Engineer: The target is a DUF4440 domain-containing protein from Actinomycetes, with this sequence: MVGMFTGTIRPDETRTAELTGNSLEEIHAAAIAQLPAGFELVSAPVQMIKGSTALTATATFRRVDGIRQIEADDRAALFAKVPQGWQLLEVRSA

The starting antibody Fv, numbered sequentially along each chain, is: VH: QVQLKESGPDLVQPSQTLSLTCTVSGFSVTDYYIHWVRQPPGKGLEWVGTLFLDGDARYNSALKSRLSISRDTSKNQVFLKLSSLETEDTAMYYCTRSDPNRYPTMAMDYWGQGTSVTVSS VL: DIQMTQTTSSLSASLGDRVTFSCRASQDISKFLNWYQQKPDGTVKLLIFYTNRLQSGVPSRFSGSGSGTDYSLTIANLEQEDFATYFCQQESRFPFTFGSGTKLEIK

Predicted structure:
Amino acid sequence: MVGMFTGTIRPDETRTAELTGNSLEEIHAAAIAQLPAGFELVSAPVQMIKGSTALTATATFRRVDGIRQIEADDRAALFAKVPQGWQLLEVRSA
Amino acid sequence: QVQLKESGPDLVQPSQTLSLTCTVSGFSVTDYYIHWVRQPPGKGLEWVGTLFLDGDARYNSALKSRLSISRDTSKNQVFLKLSSLETEDTAMYYCTRSDPNRYPTMAMDYWGQGTSVTVSS
Amino acid sequence: DIQMTQTTSSLSASLGDRVTFSCRASQDISKFLNWYQQKPDGTVKLLIFYTNRLQSGVPSRFSGSGSGTDYSLTIANLEQEDFATYFCQQESRFPFTFGSGTKLEIK
């Protein structure tokens, strides 16, 4: 079976974690300790805790594994095959 | 198109309060960390303080008792106030920004041109 | 507070040379080290962040390295625009602190 177009898809999944620490170094270490398998750390904006010099951050992790291939006869048909909650990373034609 | 511009008086007297304004364009002050950094004549750079996304500020402990950093989000402006001025506060004052989403750093990616402040009787 | 030391206040070099700037922290800063360039007119520009990551728009002849307390910035194939003052800055812990700077001069 040969398709005219091939799409590379991946789950469009993020997770978050709440972090605390007294320095950027501590926030970074806490983020790495909570990094789930198959995810990458995208961001961890820091804020001060009210009335304190301590920091809080919300880390955002995004899935980078789970890649699959789909095929279709034209570009519109390919886009229609992308499941809800997945993202289309790349389209190739033969 | 990202710009920060400092403004305020260039000459002030000891014991007075310095008031500086950083006017930004090309981004919202609510989306980036804003820092104040100063440089005494012929010397290195000194971090003054950081305004976080929610409007809370952290200050260099050497200046904390005299220092206030605030913002007006509707005008896209950040303010520095430094009270009880001393001649040692003479410096070039810069406002800078850093991207909260550039993991893992708060590196200051855009700087204003600076404004020169002289504290002299 | 973490003290940042740039022991060399000035360096002389020629166009096309390779130069290395040194920066030492008073304690381990775990690669939380940035490099800035200040031109004679006072304009400041980020070059390198997190030890060795190149800021967008900065030429690849700039590179950074280091770990722990010892860090360096290297410029290969010096060009006219590179003659400026270079500052390191730690962000591992507040207060953020800068080195005293190293001025790069022609010849």
């Amino acid at each position: 079976m040969v398709g005219m177009f091939t799409g590379t898809i991946r789950p469009d999944e993020t997770r978050t974690a709440e972090l605390t620490g007294n320095s950027l170094e501590e926030i970074h270490a806490a983020a790495i300790a909570q990094l789930p398998a198959g995810f990458e750390l995208v961001s961890a904006p820091v804020q001060m805790i009210k009335g304190s010099t301590a920091l809080t951050a919300t880390a955002t992790f995004r899935r980078v594994d789970g890649i699959r291939q789909i095929e279709a006869d034209d570009r519109a048909a390919l886009f229609a095959k992308v499941p809800q909650g997945w993202q289309l990373l790349e389209v190739r034609s033969a | 198109q990202v710009q920060l511009k400092e403004s305020g008086p260039d000459l002030v007297q000891p014991s007075q309060t310095l008031s500086l304004t950083c006017t930004v364009s090309g981004f919202s002050v609510t989306d980036y960390y804003i820092h104040w950094v100063r440089q005494p004549p012929g010397k290195g750079l000194e971090w003054v303080g950081t305004l976080f996304l929610d409007g809370d500020a952290r200050y260099n402990s050497a200046l904390k008792s005299r220092l206030s950093i605030s913002r007006d989000t509707s005008k896209n402006q950040v303010f520095l106030k430094l009270s009880s001025l001393e001649t040692e506060d003479t410096a070039m004052y810069y406002c800078t920004r850093s991207d909260p989403n550039r993991y893992p750093t708060m590196a200051m990616d855009y700087w204003g041109q600076g404004t020169s402040v002289t504290v002299s009787s | 507070d973490i003290q940042m030391t740039q022991t060399t206040s000035s360096l002389s070099a020629s166009l096309g040379d390779r130069v290395t700037f040194s920066c030492r922290a008073s304690q381990d800063i775990s690669k939380f080290l940035n490099w800035y360039q200040q031109k004679p007119d006072g304009t400041v520009k980020l070059l390198i962040f997190y030890t060795n990551r190149l800021q967008s728009g900065v030429p690849s002849r700039f590179s950074g390295s280091g770990s722990g307390t010892d860090y360096s910035l290297t410029i290969a194939n010096l060009e006219q625009e590179d003659f400026a003052t270079y500052f390191c800055q730690q962000e591992s812990r507040f207060p953020f602190t800068f080195g005293s700077g190293t001025k790069l001069e022609i010849k």

Analyst: Every structure and outcome here comes from a prediction model, and no binding has been measured.

Engineer: Is light-chain F94L better, worse or a tie against the starting design?

Analyst: Far worse, by prediction. This CDR-L3 phenylalanine rests on target L55, and with leucine the model cannot place the antibody reliably. The broad ring may fill space that leucine cannot. The starting design remains the incumbent.

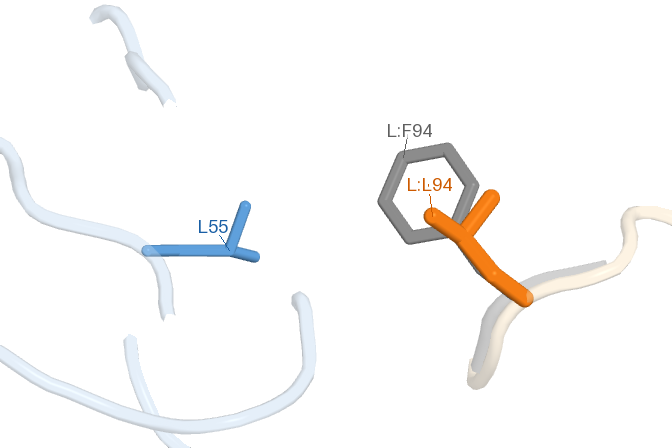
Light-chain F94L overlaid on the earlier pose near target L55, with the old side chain gray, the new one orange and target residues blue. Throughout, dashed lines are the polar contacts of just the one model drawn; some don't hold up in repeat predictions, and the text doesn't count them.

Engineer: Does heavy-chain Y33M enhance affinity?

Analyst: No, predicted affinity is greatly diminished. In CDR-H1, Y33 lies against target V46 and hydrogen-bonds to its backbone. Methionine has neither the ring nor the hydroxyl, and no dependable pose emerges.

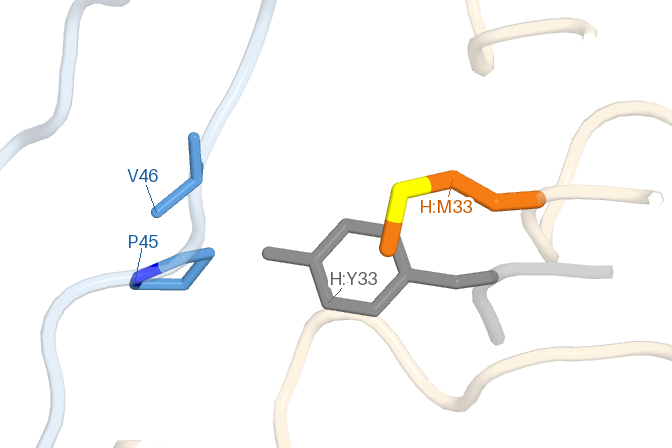
Heavy-chain Y33M beside target P45 and V46.

Engineer: Compared with the incumbent, does heavy-chain Y103I improve binding?

Analyst: Yes, predicted binding improves, and this candidate becomes the incumbent. The CDR-H3 tyrosine touches target L41 and H28, hydrogen-bonding to the latter. Isoleucine gives up that bond and lies along the target strand at L41, V42 and S43, while heavy-chain P104 takes over contact with H28. A compact, nonpolar side chain seems to suit this strand, even though light-chain E91 loses its packing on target L24.

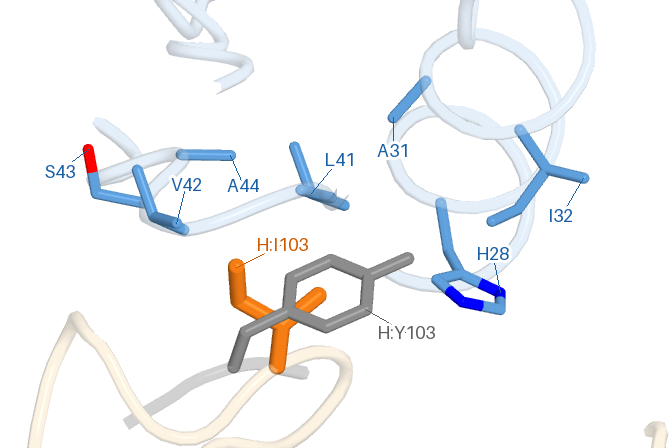
Heavy-chain Y103I among target H28, L41, V42 and S43.

Engineer: Does light-chain F32Y+F96M make it bind better?

Analyst: No, it is predicted to bind worse. Both phenylalanines press on target L24, in a helix. Y32 keeps target E25 and H28, adding a hydrogen bond to H28, but leaves L24, and M96 makes no lasting contact. Light-chain F94 now reaches L24, yet the lost aromatic cover probably matters more. Neither substitution can be blamed alone.

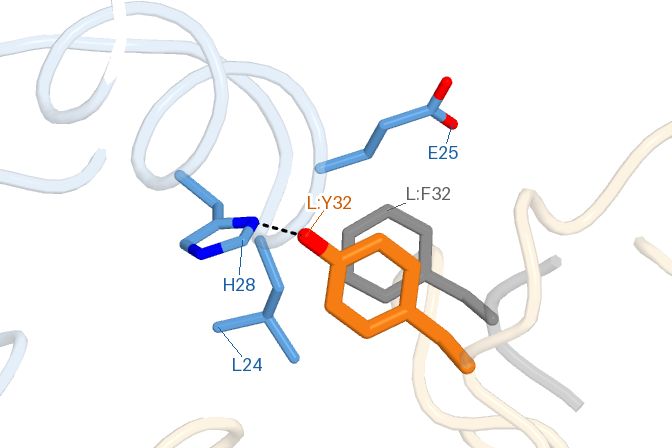
Light-chain F32Y beside target L24, E25 and H28.

Engineer: Does light-chain I29R tend to improve or spoil binding?

Analyst: It tends to spoil it in the model. I29, in CDR-L1, only grazes target E25, and arginine forms no stable contact despite its complementary charge. Light-chain S92 also loses a hydrogen bond to E25, so I29 may be supporting the surrounding loops.

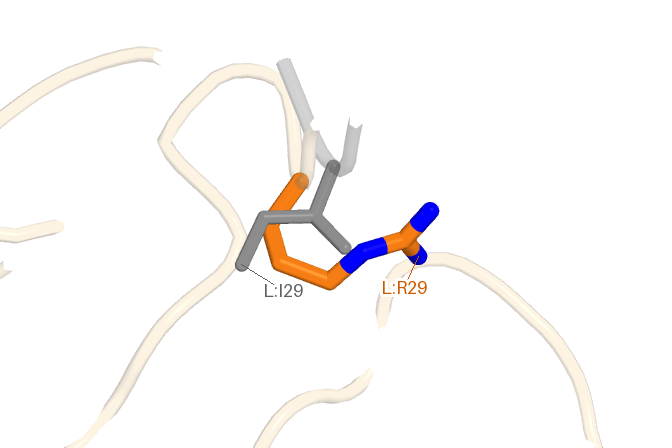
Light-chain I29R, with no target residue near enough to draw.

Engineer: Does heavy-chain D54N strengthen binding?

Analyst: Yes, it is predicted to, and it joins Y103I in the incumbent. Either residue at this CDR-H2 position leans on target Q47. Heavy-chain D56 gains contact with target M48, and heavy-chain R58 switches a backbone hydrogen bond from target T53 to S52. Removing a negative charge near D56 may let the loop settle more comfortably.

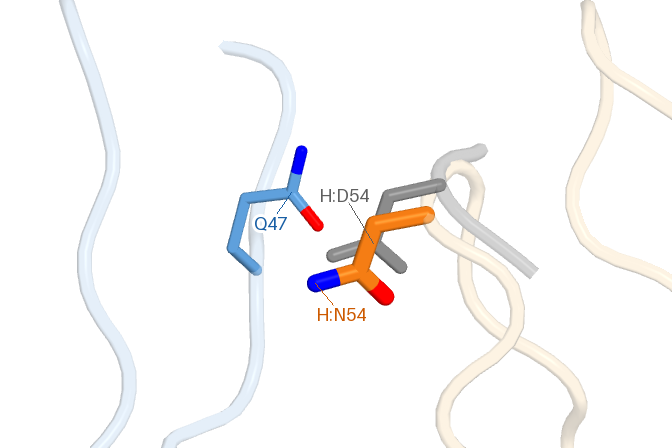
Heavy-chain D54N beside target Q47.

Engineer: How does heavy-chain F52E + light-chain E91A rate: better, worse or a tie?

Analyst: Far worse in the prediction. F52 spans target V46, Q47, M48 and L55. Glutamate hydrogen-bonds to the M48 backbone but loses V46 and L55, and neighboring contacts fall away. Light-chain position 91 only skims target L24 either way. A charge on this largely hydrophobic patch is the likelier cause, though the pair is not separated.

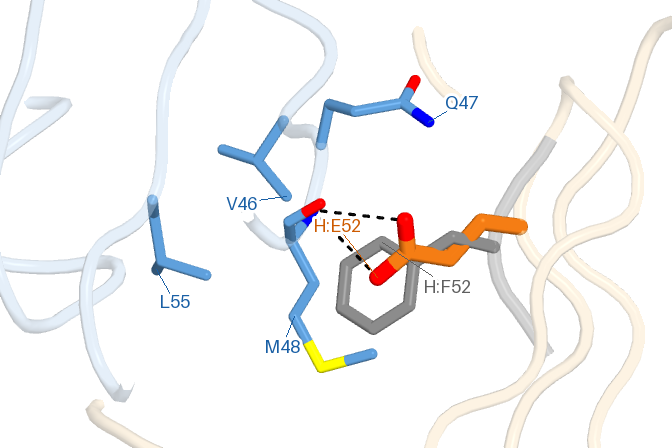
Heavy-chain F52E against target V46, Q47, M48 and L55.

Engineer: Is affinity enhanced with heavy-chain R58M?

Analyst: No, computed affinity is comparable, so the incumbent stands. Arginine touches target M48 and T53 and hydrogen-bonds to the backbone of target S52 and A54. Methionine keeps only M48, and the salt bridge from light-chain R93 to target E25 also disappears. The contacts do not explain why this costs so little.

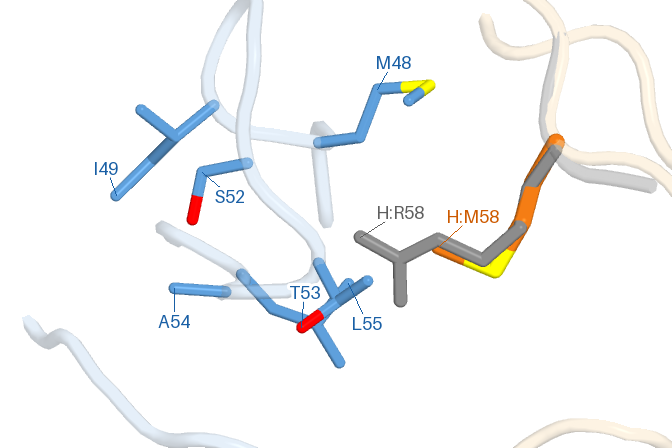
Heavy-chain R58M near target M48, S52, T53 and A54.

Engineer: Has binding improved with heavy-chain P104V?

Analyst: No, modelled binding is on a par, and proline stays. Valine retains the contact with target H28 and adds L24 and I27, while heavy-chain I103 slips off target S43. The gain on the helix may be offset on the strand.

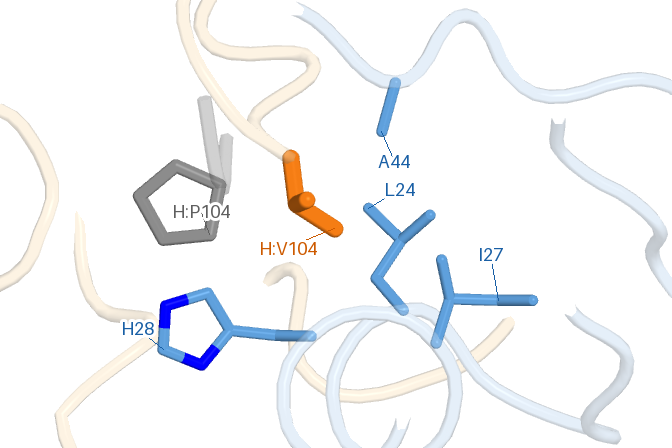
Heavy-chain P104V near target L24, I27 and H28.

Engineer: Does heavy-chain Y33R help it bind?

Analyst: No, predicted binding drops sharply, and the model finds no trustworthy pose. Arginine can donate hydrogen bonds, but a flexible, charged side chain apparently cannot replace tyrosine's ring and hydroxyl at target V46.

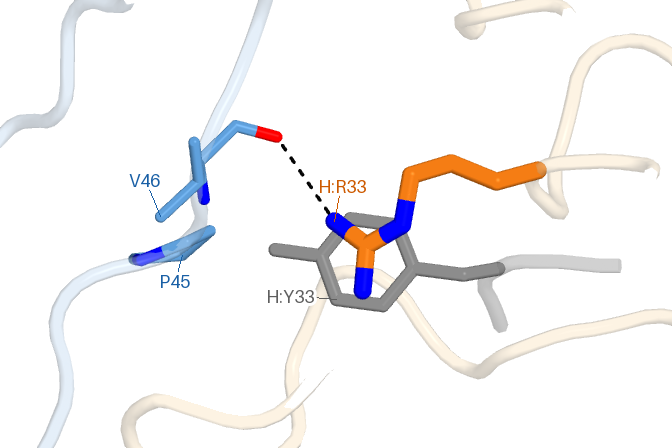
Heavy-chain Y33R beside target P45 and V46.

Engineer: Is heavy-chain A57M likely to improve binding or spoil it?

Analyst: The prediction is that it spoils it. Alanine and methionine both just brush target M48, so the added bulk buys no packing there. Light-chain E91 regains contact with target L24, and the contacts leave the decline unexplained.

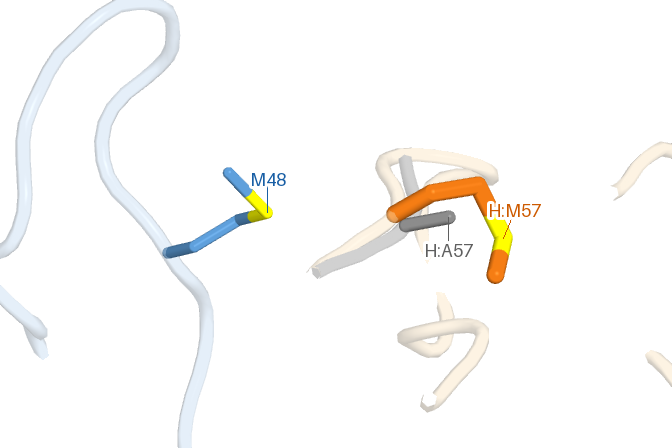
Heavy-chain A57M near target M48.

Engineer: Does heavy-chain I103V make binding stronger?

Analyst: No, it is expected to stay about the same, and isoleucine is kept. Both residues cover target L41 through A44, which suggests that the branched, nonpolar shape matters more than the extra carbon.

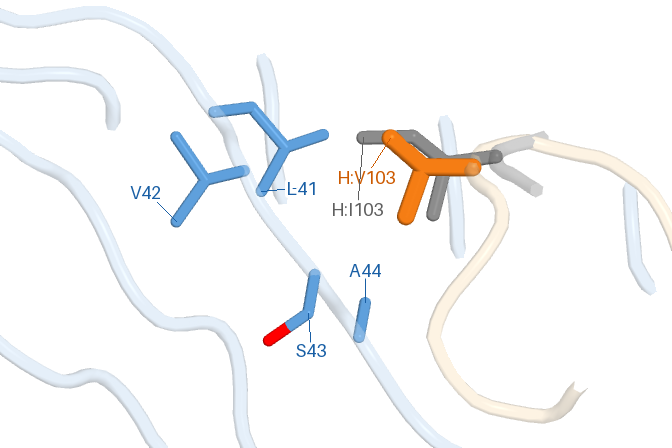
Heavy-chain I103V along target L41, V42, S43 and A44.

Engineer: Better, worse or a tie for heavy-chain Y33N?

Analyst: Worse, as modelled. Asparagine holds no consistent contact, losing both the packing and the hydrogen bond at target V46, and heavy-chain M106 loses V46 too. It is probably too short. Like methionine and arginine, it fails to reproduce tyrosine's combination of reach, rigidity and a polar tip.

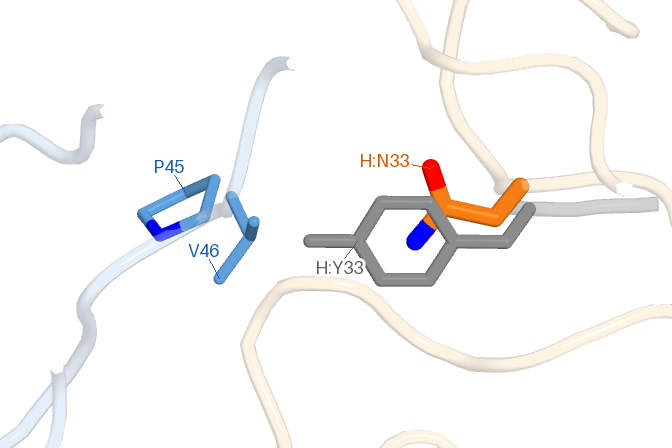
Heavy-chain Y33N beside target P45 and V46.

Engineer: Does heavy-chain L53Y + light-chain E91F show enhanced affinity?

Analyst: Yes, predicted affinity is enhanced, and both enter the incumbent. Leucine hardly reaches target P45 and Q47, whereas tyrosine lies against both. F91, like the glutamate, only skims target L24. Heavy-chain T105 takes over packing on target V46 from heavy-chain Y33 and M106. A ring against proline is a plausible gain, but removing the light-chain charge could also contribute.

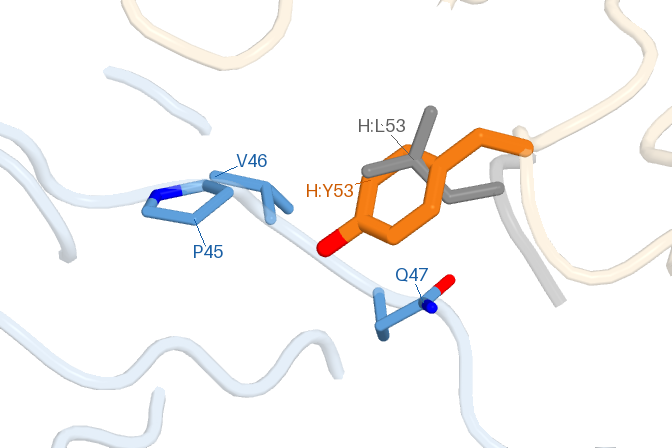
Heavy-chain L53Y beside target P45, V46 and Q47.

Engineer: Against that incumbent, does heavy-chain P104R + light-chain I29L improve binding?

Analyst: No, computed binding declines steeply. R104 still touches target H28, and L29 remains at the fringe of target E25. Heavy-chain T105 loses target V46, perhaps because CDR-H3 shifts, but the contacts explain neither the size of the drop nor which substitution causes it.

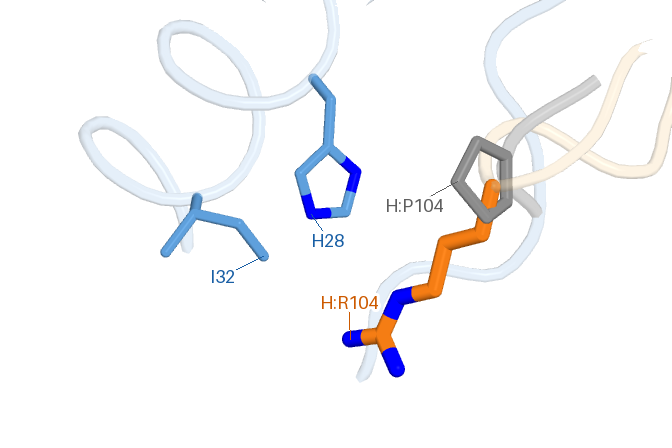
Heavy-chain P104R near target H28 and I32.

Engineer: Does it bind better with heavy-chain P104G?

Analyst: No, the model has it binding worse. Glycine loses target H28, and heavy-chain T105 again leaves target V46, although heavy-chain I103 gains target A44. Since valine is tolerated, proline itself seems unnecessary. Glycine probably offers too little surface and too much flexibility.

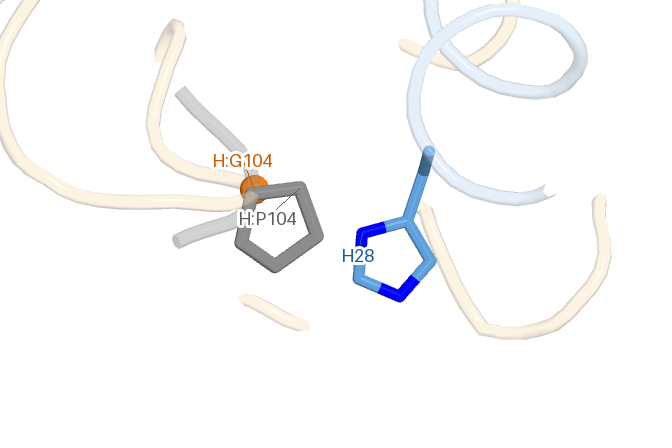
Heavy-chain P104G near target H28.

Engineer: Does heavy-chain P104T + light-chain Y50Q tend to help or harm?

Analyst: It is predicted to harm binding. Threonine maintains contact with target H28, while glutamine loses the faint touch that Y50, in CDR-L2, has on it. Heavy-chain N101 and T105 let go of target S43 and V46. Threonine resembles the tolerated valine in shape, so its polarity may matter, or the lost tyrosine may be responsible.

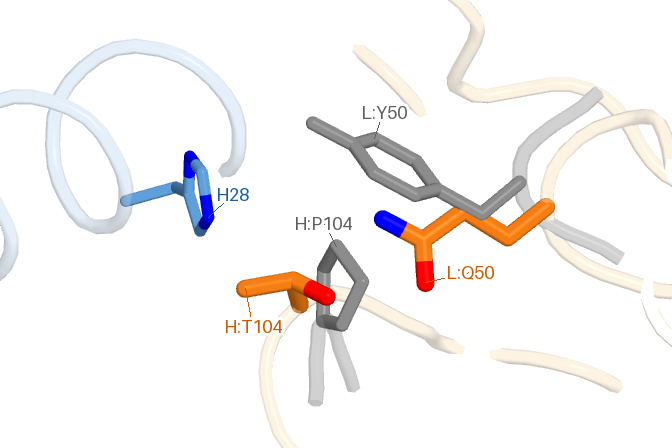
Heavy-chain P104T and light-chain Y50Q around target H28.

Engineer: Is binding strengthened by heavy-chain P100I?

Analyst: No, predicted binding stays about the same, so the incumbent holds. Both residues sit on target P45, suggesting that either nonpolar side chain serves. Heavy-chain Y33 regains packing on target V46 and heavy-chain R58 bonds to the target A54 backbone, without a clear benefit.

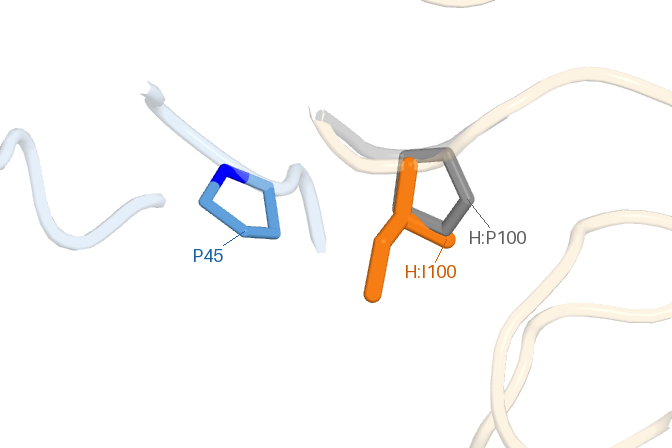
Heavy-chain P100I beside target P45.

Engineer: Which design is best overall?

Analyst: The one with heavy-chain L53Y+D54N+Y103I and light-chain E91F. It is predicted to bind far better than the start, with a confidently modelled interface. Its sequence is: VH: QVQLKESGPDLVQPSQTLSLTCTVSGFSVTDYYIHWVRQPPGKGLEWVGTLFYNGDARYNSALKSRLSISRDTSKNQVFLKLSSLETEDTAMYYCTRSDPNRIPTMAMDYWGQGTSVTVSS VL: DIQMTQTTSSLSASLGDRVTFSCRASQDISKFLNWYQQKPDGTVKLLIFYTNRLQSGVPSRFSGSGSGTDYSLTIANLEQEDFATYFCQQFSRFPFTFGSGTKLEIK

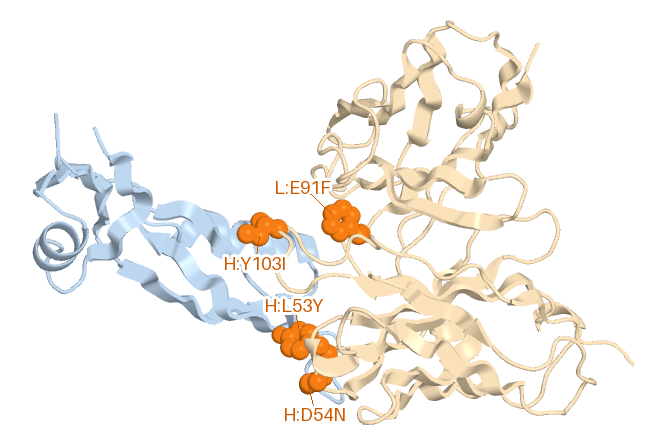
The final complex, with the target pale blue, the antibody pale orange and side chains that differ from the start as orange spheres.

Engineer: What does this target want from a binder?

Analyst: Along target P45 to M48, the predictions favor aromatic residues: heavy-chain Y33 bonding to the V46 backbone, F52 over the hydrophobic patch, and possibly Y53 against P45. They prefer neutral asparagine to aspartate at heavy-chain 54, beside target Q47, while heavy-chain D56 pairs with target K50.

In CDR-H3, they favor isoleucine or valine at 103, along target L41 to S43, and proline or valine at 104, against target H28. Heavy-chain 58 tolerates methionine, and heavy-chain 100 tolerates isoleucine.

On the target helix, the favored design keeps light-chain F32 and F96 over L24, with light-chain S30, S92 and R93 making polar contacts to E25. Light-chain F94 also seems worth keeping, although it is not a steady contact in the final pose.

The predictions argue against replacing heavy-chain Y33, and against glycine at heavy-chain 104, methionine at heavy-chain 57, arginine at light-chain 29 and probably a charge at heavy-chain 52. Candidates that trade hydrophobic packing for a new hydrogen bond fare poorly in these models.